Pyridoxine/pyridoxamine 5'-phosphate oxidase is the flavin enzyme that makes pyridoxal 5'-phosphate, the active form of vitamin B6. Its site for this 68-residue minibinder spanned a largely nonpolar helical surface and neighbouring strands, with charged residues along the way.

Target sequence: MDVADLRREYTRGGLHRADLPAEPLALFEKWLAQACEAKLTDPTAMVVGTVDADGQPWQRTVLLKHYDAEGMVFYTNMGSRKAHQLEGNPRISLLFPWHTLDRQVHVTGRVEKMSTFEVMKYFHSRPKDSQIAAWVSQQSTRISARGVLEAKFLELKQKFANGEVPLPSFWGGFRVRIDTVEFWQGGEHRLHDRFYYTREGEGWHIERLAP

Starting binder sequence: RELTDYEIRFARRFARVYARHKGWSDEEFEELFESAKNLIRMGVPYEFFIDVLDFMDLYEDFLYDTER

Backbone model:
């Protein structure tokens, strides 16, 4: 089944209150799996909104690395603009623009900086080549114009062949503690379904929003 | 081995984004492009290249790069 067939299926079927789980991440997991099945390019790509010290919003696309009941996680260079902004203002928004399925997911919340232990644990759970990528990205500022990516990759792979790849000092992570999630499903004749989850104590309040 | 059209386009896109960020010349771009192709031939997964760009804060540049 191709993406156009899946899009038609989802828009015809819609999104109904009876189908909504009590927890928003259960629906997110289902929709992410469907985005992967439809072979959307980079289904974990999300637009991350941050706010600087002057109140100016900023946005960029980042990859969601994992999520669980404690929130959504991404990793970044801690010297980056987004990291500095989040350290100064923990408010964050996430947008998953699954447009080819006529879907969007909006998330709001606040970030917590992940502990060194949590970051190291995740980093070392990745394939070794992915761990080496973090070091290649750091070393790229020191690669001469005549240095080749291939040579640097092989050098680092040999350097760390017999041990753990160390975590680069500027590499860190943020956990988004989710406050709200909105699910948007396009429907036939522009009659779309919008459901909005708001955190209430240990559970979630769910309301249907107007089209 | 022969790279597919997709593999060649991926390597070019990666090299273009990386070289543009560094302010590299066309010659330096070509060297990087050849290096990226060689890593793909060796079986290095696309995740490596995406991770490099992501850590450099360049994933968005790659996502929206529309060069032919």
């Amino acid at each position: 089944m191709d993406v156009a067939d899946l899009r038609r299926e989802y828009t015809r079927g819609g999104l109904h209150r009876a189908d909504l789980p009590a927890e928003p991440l259960a629906l997110f997991e289902k929709w992410l799996a469907q985005a992967c099945e439809a072979k959307l390019t980079d289904p974990t790509a999300m637009v991350v909104g941050t706010v600087d010290a002057d109140g100016q919003p900023w946005q960029r696309t980042v990859l969601l690395k994992h999520y669980d009941a404690e929130g959504m996680v991404f990793y970044t260079n801690m010297g980056s603009r987004k990291a500095h902004q989040l350290e100064g203002n923990p408010r964050i928004s996430l947008l998953f623009p699954w447009h080819t399925l006529d879907r969007q997911v909006h998330v709001t919340g606040r970030v917590e900086k992940m502990s060194t232990f949590e970051v190291m644990k995740y980093f070392h759970s990745r394939p070794k080549d992915s761990q080496i990528a973090a070091w290649v990205s750091q070393q790229s500022t020191r690669i001469s114009a005549r240095g080749v990516l291939e040579a640097k990759f092989l050098e680092l792979k040999q350097k760390f062949a017999n041990g753990e790849v160390p975590l680069p000092s500027f590499w860190g992570g943020f956990r988004v503690r989710i406050d709200t999630v909105e699910f948007w499903q396009g429907g036939e004749h522009r009659l779309h379904d919008r459901f909005y989850y708001t955190r209430e104590g240990e559970g979630w309040h769910i309301e249907r929003l107007a089209p | 081995r022969e790279l597919t059209d997709y593999e060649i386009r991926f390597a070019r896109r990666f090299a273009r984004v990386y070289a543009r960020h560094k302010g590299w010349s066309d010659e330096e771009f070509e060297e990087l492009f050849e290096s990226a192709k060689n890593l793909i031939r060796m079986g290095v997964p696309y995740e490596f290249f995406i991770d490099v760009l992501d850590f450099m804060d360049l994933y968005e540049d790659f996502l929206y790069d529309t060069e032919r």

At the start, the binder's first two helices lay around target Leu149, its third crossed target Ala133 and Ser137, and its fourth reached the strand bearing target Thr61. All structures and binding effects described here were computed rather than measured.

## Variant 1: D54E

With D54E applied, predicted binding to the target was enhanced. In the binder's third helix, Asp54 had formed a salt bridge with target Lys65, and Glu54 kept it. Nearby, binder Asp51 settled against target Ser130, while binder Val52 lost touch with target Val136. The longer side chain may have reached the lysine with less strain. This variant became the baseline.

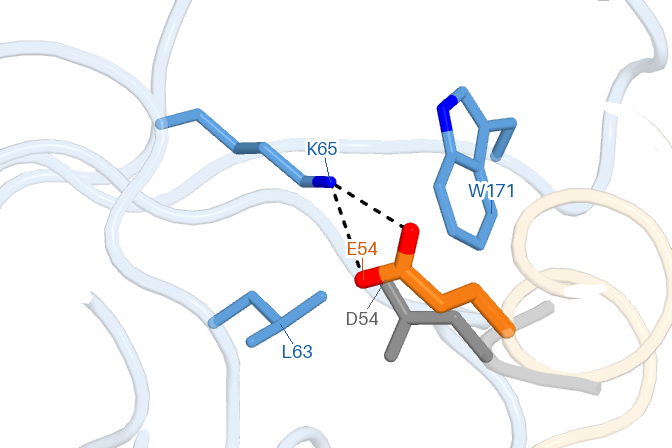
D54E beside target Leu63, Lys65 and Trp171, with the old side chain gray, the new one orange and target residues blue. Throughout, dashed lines are the polar contacts of just the one model drawn; the description keeps to bonds found in a majority of the models.

## Variant 2: F14R

Binding after F14R was predicted to be far weaker. Phe14, in the binder's first helix, had rested on target Leu149, and the variant could not be placed reliably. A charged group probably suited this nonpolar contact poorly. The baseline stood.

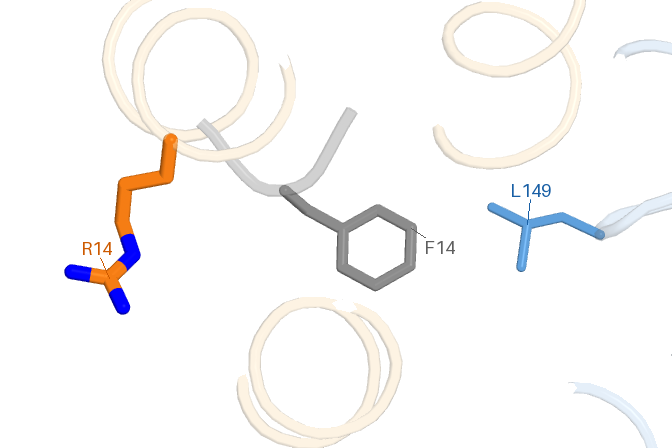
F14R near target Leu149, with the variant laid onto the earlier design's pose.

## Variant 3: D51G

The modelled interaction between the target and the D51G variant was essentially unaffected. Asp51, in the binder's third helix, had made a salt bridge with target Arg126 and a hydrogen bond to Ser130, whereas glycine only grazed target Ala133. New contacts, from binder Pro45 to target Asp129 and binder Glu47 to target Ser130, may have compensated. The edit was not kept.

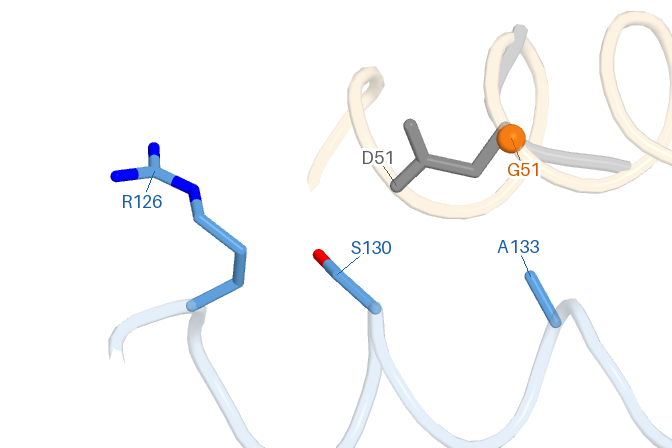
D51G with target Arg126, Ser130 and Ala133.

## Variant 4: Y59P

With Y59P applied, computed binding was greatly reduced. Tyr59, in the binder's fourth helix, had hydrogen-bonded to target Asp42 and lain against Thr61 and Leu63. No dependable bound arrangement emerged for the variant. Proline lacks both the aromatic ring and the hydroxyl, and may also have distorted the helix. Tyrosine stayed.

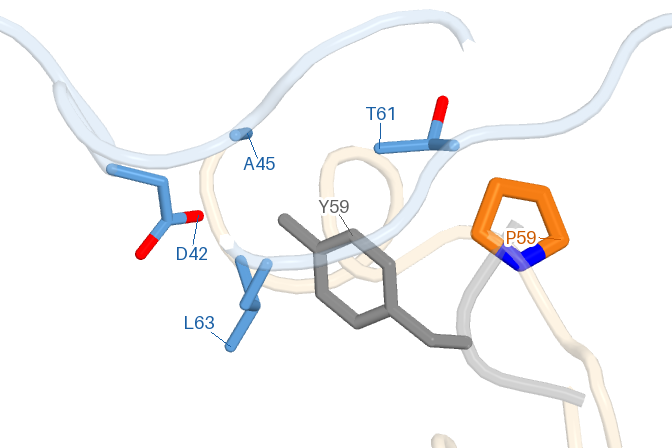
Y59P with target Asp42, Ala45, Thr61 and Leu63.

## Variant 5: E31L

Binding after E31L was expected to be much weaker. Glu31, in the binder's second helix, had touched target Ala145, and the variant's position on the target was uncertain. That contact did not explain so large a loss, since leucine can also sit against alanine. The edit was dropped.

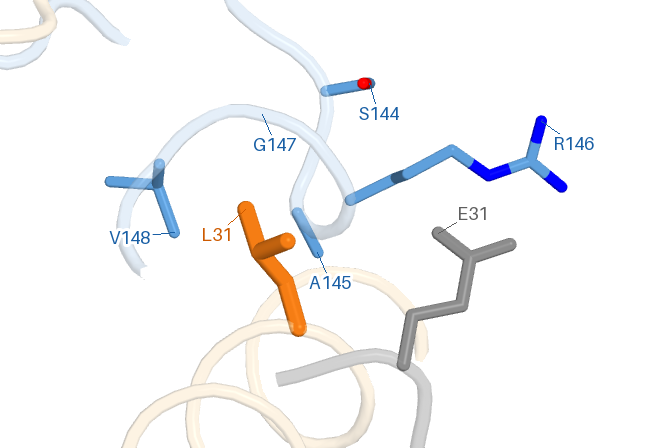
E31L near target Ser144, Ala145 and Arg146, with the variant laid onto the earlier design's pose.

## Variant 6: F14Y and Y64M

The predicted interaction between the target and the variant with F14Y and Y64M suffered. Binder Phe14 had contacted target Leu149, while Tyr64, in the binder's fourth helix, had only brushed target Thr61. A hydroxyl beside the leucine may have been unfavorable, but the variant gave no trustworthy complex, and the edits' effects could not be separated. Neither was kept.

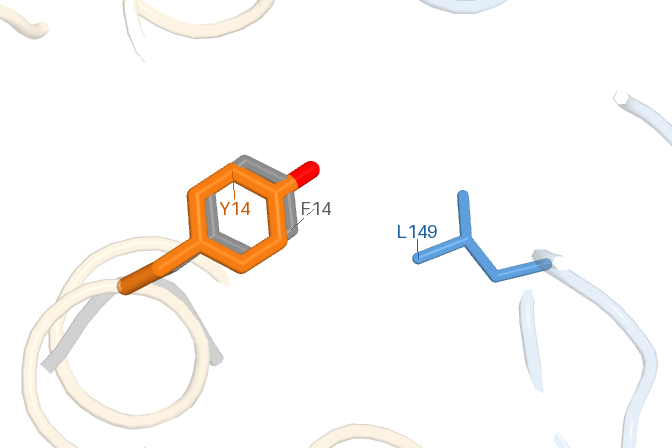
F14Y beside target Leu149.

## Variant 7: F14E and E47Q

With F14E and E47Q applied, modelled binding was sharply reduced. One edit put a charge in place of the ring that met target Leu149. The other neutralized Glu47, in the binder's third helix, which had paired with target Arg126. Either could have contributed, and the new contacts remained unresolved. The baseline was unchanged.

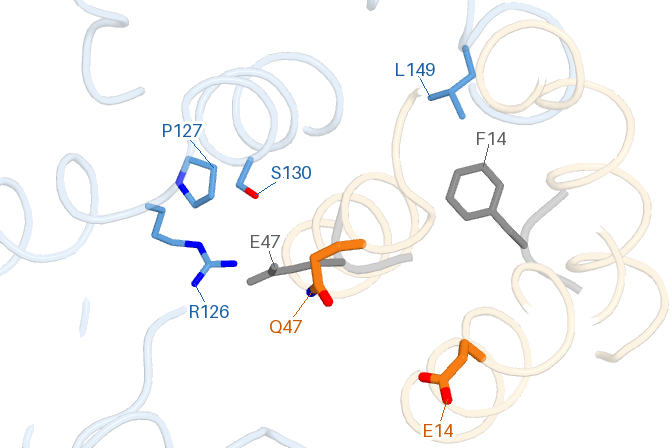
E47Q and F14E with target Arg126, Pro127, Ser130 and Leu149.

## Variant 8: E54A

Predicted binding after E54A was weaker. Alanine could not continue the salt bridge from binder Glu54 to target Lys65, and the variant found no convincing placement. Since both aspartate and glutamate had formed that bridge, the result suggested that the negative charge was useful. Glu54 stayed.

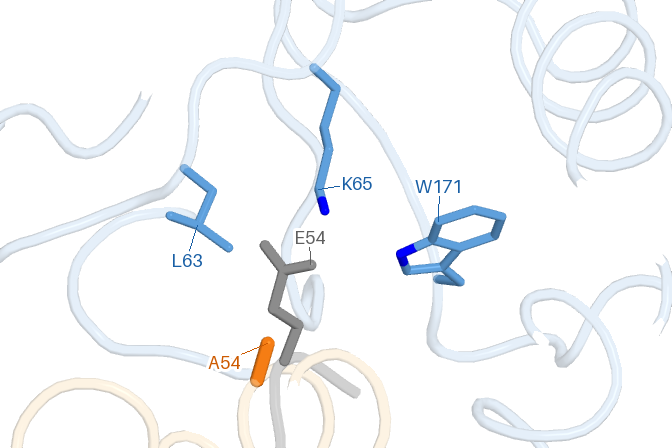
E54A with target Leu63, Lys65 and Trp171.

## Variant 9: Y18F and V44A

The computed interaction between the target and the variant with Y18F and V44A suffered. In the binder's first helix, Phe18 lay against target Val148 as tyrosine had. In the loop after its second helix, however, Ala44 lost valine's contact with target Phe153. That gap was the more visible explanation, although the missing hydroxyl could also have mattered. Both edits were discarded.

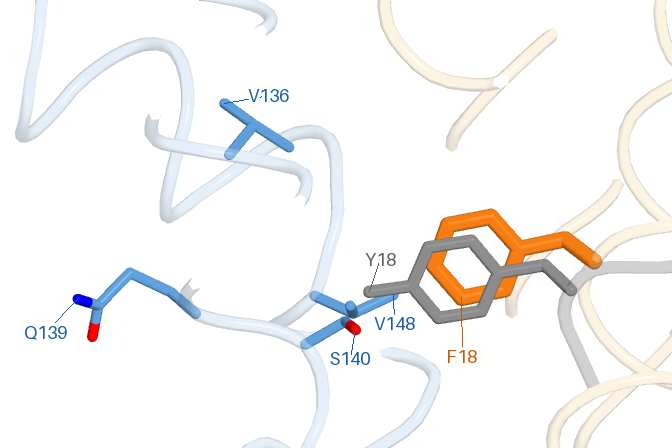
Y18F with target Val136, Gln139, Ser140 and Val148.

## Variant 10: F55Y and E60S

With F55Y and E60S applied, binding was predicted to be enhanced. In the binder's third helix, Tyr55 preserved the backbone hydrogen bond to target Asn77 and the packing against Ala133, Ala134, Phe170 and Trp171, but no longer met Phe123. In its fourth helix, Ser60 gave up glutamate's contact with target Arg60 while still touching Thr61 and hydrogen-bonding to its backbone. Binder Tyr64 gained a hydrogen bond to the same threonine.

The smaller serine may have let the helix seat more favorably, but neither edit was tested alone. Both entered the baseline.

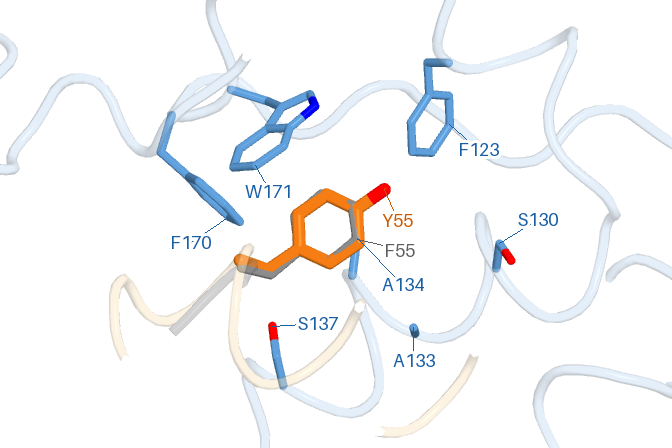
F55Y among target Phe123, Ala133, Ala134, Phe170 and Trp171.

## Variant 11: L39E and E54N

Binding after L39E and E54N was computed to be far weaker. Leu39, in the binder's second helix, had nestled against target Leu149, Glu150 and Phe153, so a carboxylate there would presumably face nonpolar groups and a like charge. Binder Asn54, meanwhile, lacked the charge to pair with target Lys65. The variant could not be positioned with confidence, and each edit's share was unknown. Neither was retained.

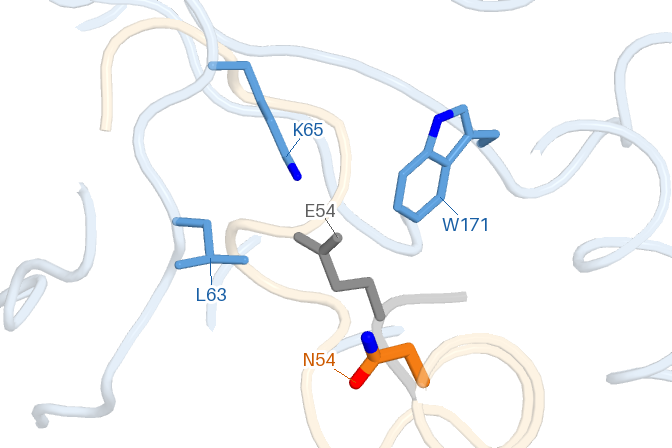
E54N near target Leu63, Lys65 and Trp171, with the variant laid onto the earlier design's pose.

## Variant 12: L63Y

The modelled interaction between the target and the L63Y variant benefited. Leu63 of the binder's fourth helix had reached only target Thr61, whereas tyrosine also covered Asp42 and Ala45. Binder Phe48 gained packing against target Leu149, as did binder Tyr64 against target Thr61. The larger ring probably filled out the interface over the strands. This variant became the baseline.

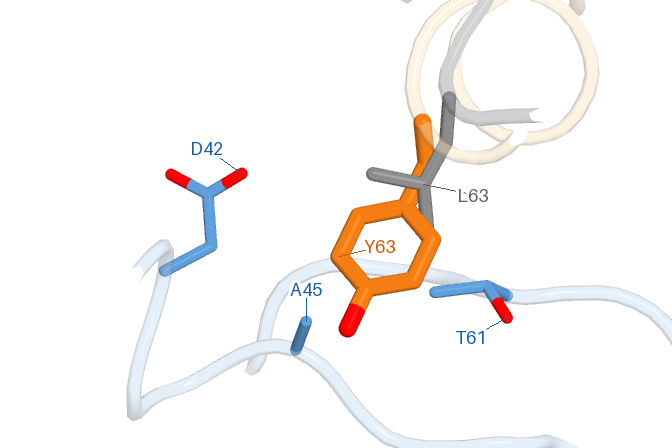
L63Y with target Asp42, Ala45 and Thr61.

## Variant 13: F33Y

With F33Y applied, predicted binding was roughly maintained. Neither ring made lasting contact with the target from this position in the binder's second helix, so the added hydroxyl probably had little to act on. The baseline kept Phe33.

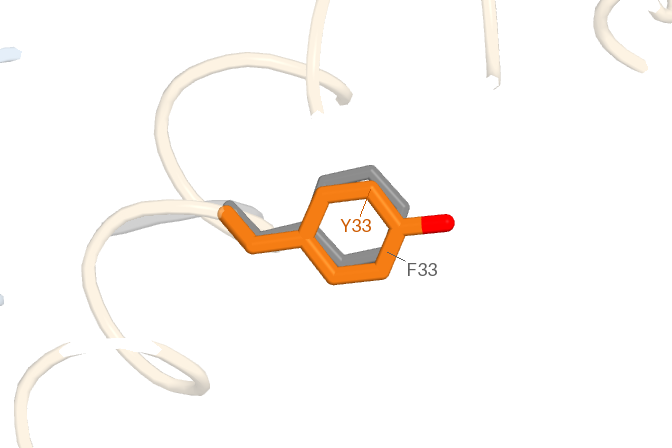
F33Y, with no target residue close enough to be drawn.

## Variant 14: Y59R

Binding after Y59R was expected to be much weaker. Binder Arg59 replaced tyrosine's hydrogen bond to target Asp42 with a salt bridge, but lost the packing against target Thr61 and Leu63. Its neighbours loosened too: binder Ser60 and Tyr63 no longer packed against target Thr61, and Tyr63 also left target Ala45.

Elsewhere, binder Lys22 gained a hydrogen bond to the backbone of target Gln139, and binder Val52 met target Val136. Apparently these gains and the new charge pair could not replace a flat ring seated on the strand. The edit was rejected.

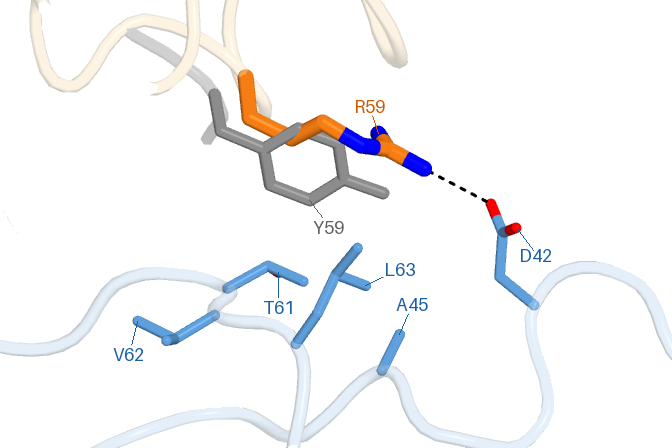
Y59R with target Asp42, Ala45, Thr61 and Leu63.

## Variant 15: Y64W

The computed interaction between the target and the Y64W variant was largely unaffected. In the binder's fourth helix, Trp64 kept a hydrogen bond to target Thr61 but lost tyrosine's packing against it. Both side chains can donate a hydrogen bond, which may explain the tolerance. Tyr64 stayed.

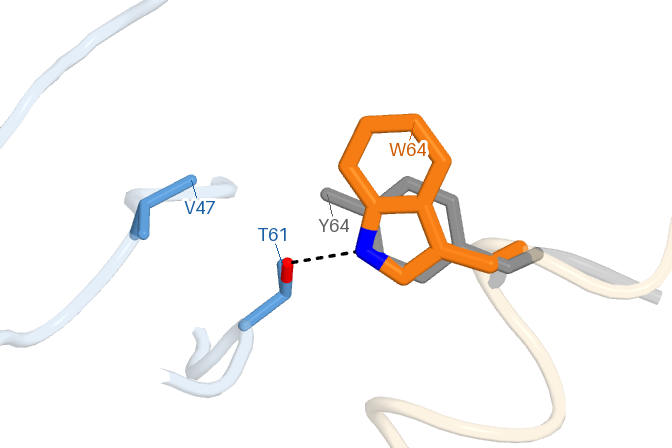
Y64W with target Val47 and Thr61.

## The resulting design

The best design carried D54E, F55Y, E60S and L63Y. It had a confidently modelled interface and was predicted to bind far better than the start.

Final binder sequence: RELTDYEIRFARRFARVYARHKGWSDEEFEELFESAKNLIRMGVPYEFFIDVLEYMDLYSDFYYDTER

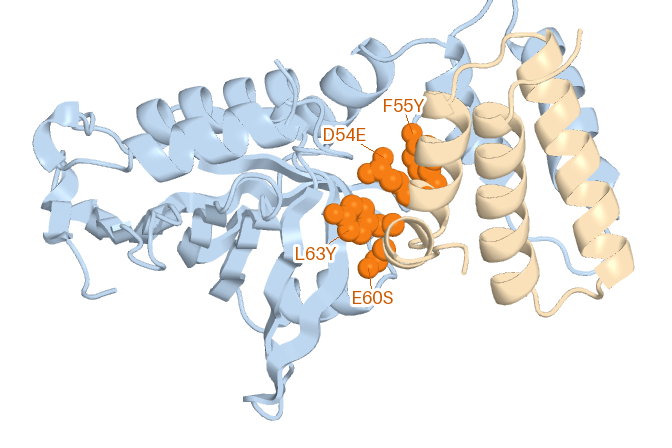
The final complex, with the target pale blue, the binder pale orange and side chains that differ from the start as orange spheres.

On the target's helical surface, the predictions favored nonpolar side chains around Leu149 and Phe153. The evidence was clearest for binder Phe14, since Leu39 and Val44 were changed only alongside other residues. In the middle of the site, they favored an acid at binder position 54, preferably glutamate, facing target Lys65, next to an aromatic residue at 55 against target Trp171. Over the strands, they favored tyrosines at binder positions 59 and 63, covering target Asp42 and Thr61. Binder Tyr55 and Ser60 were supported only as a pair.

The predictions argued against a charge at binder position 14 and probably 39, leucine at 31, loss of the acid at 54, and proline or arginine at 59. They tolerated F33Y, D51G and Y64W without clear gain. A salt bridge alone was a poor guide to predicted binding: the one from binder Asp51 was dispensable, and the one from binder Arg59 did not make up for lost aromatic packing.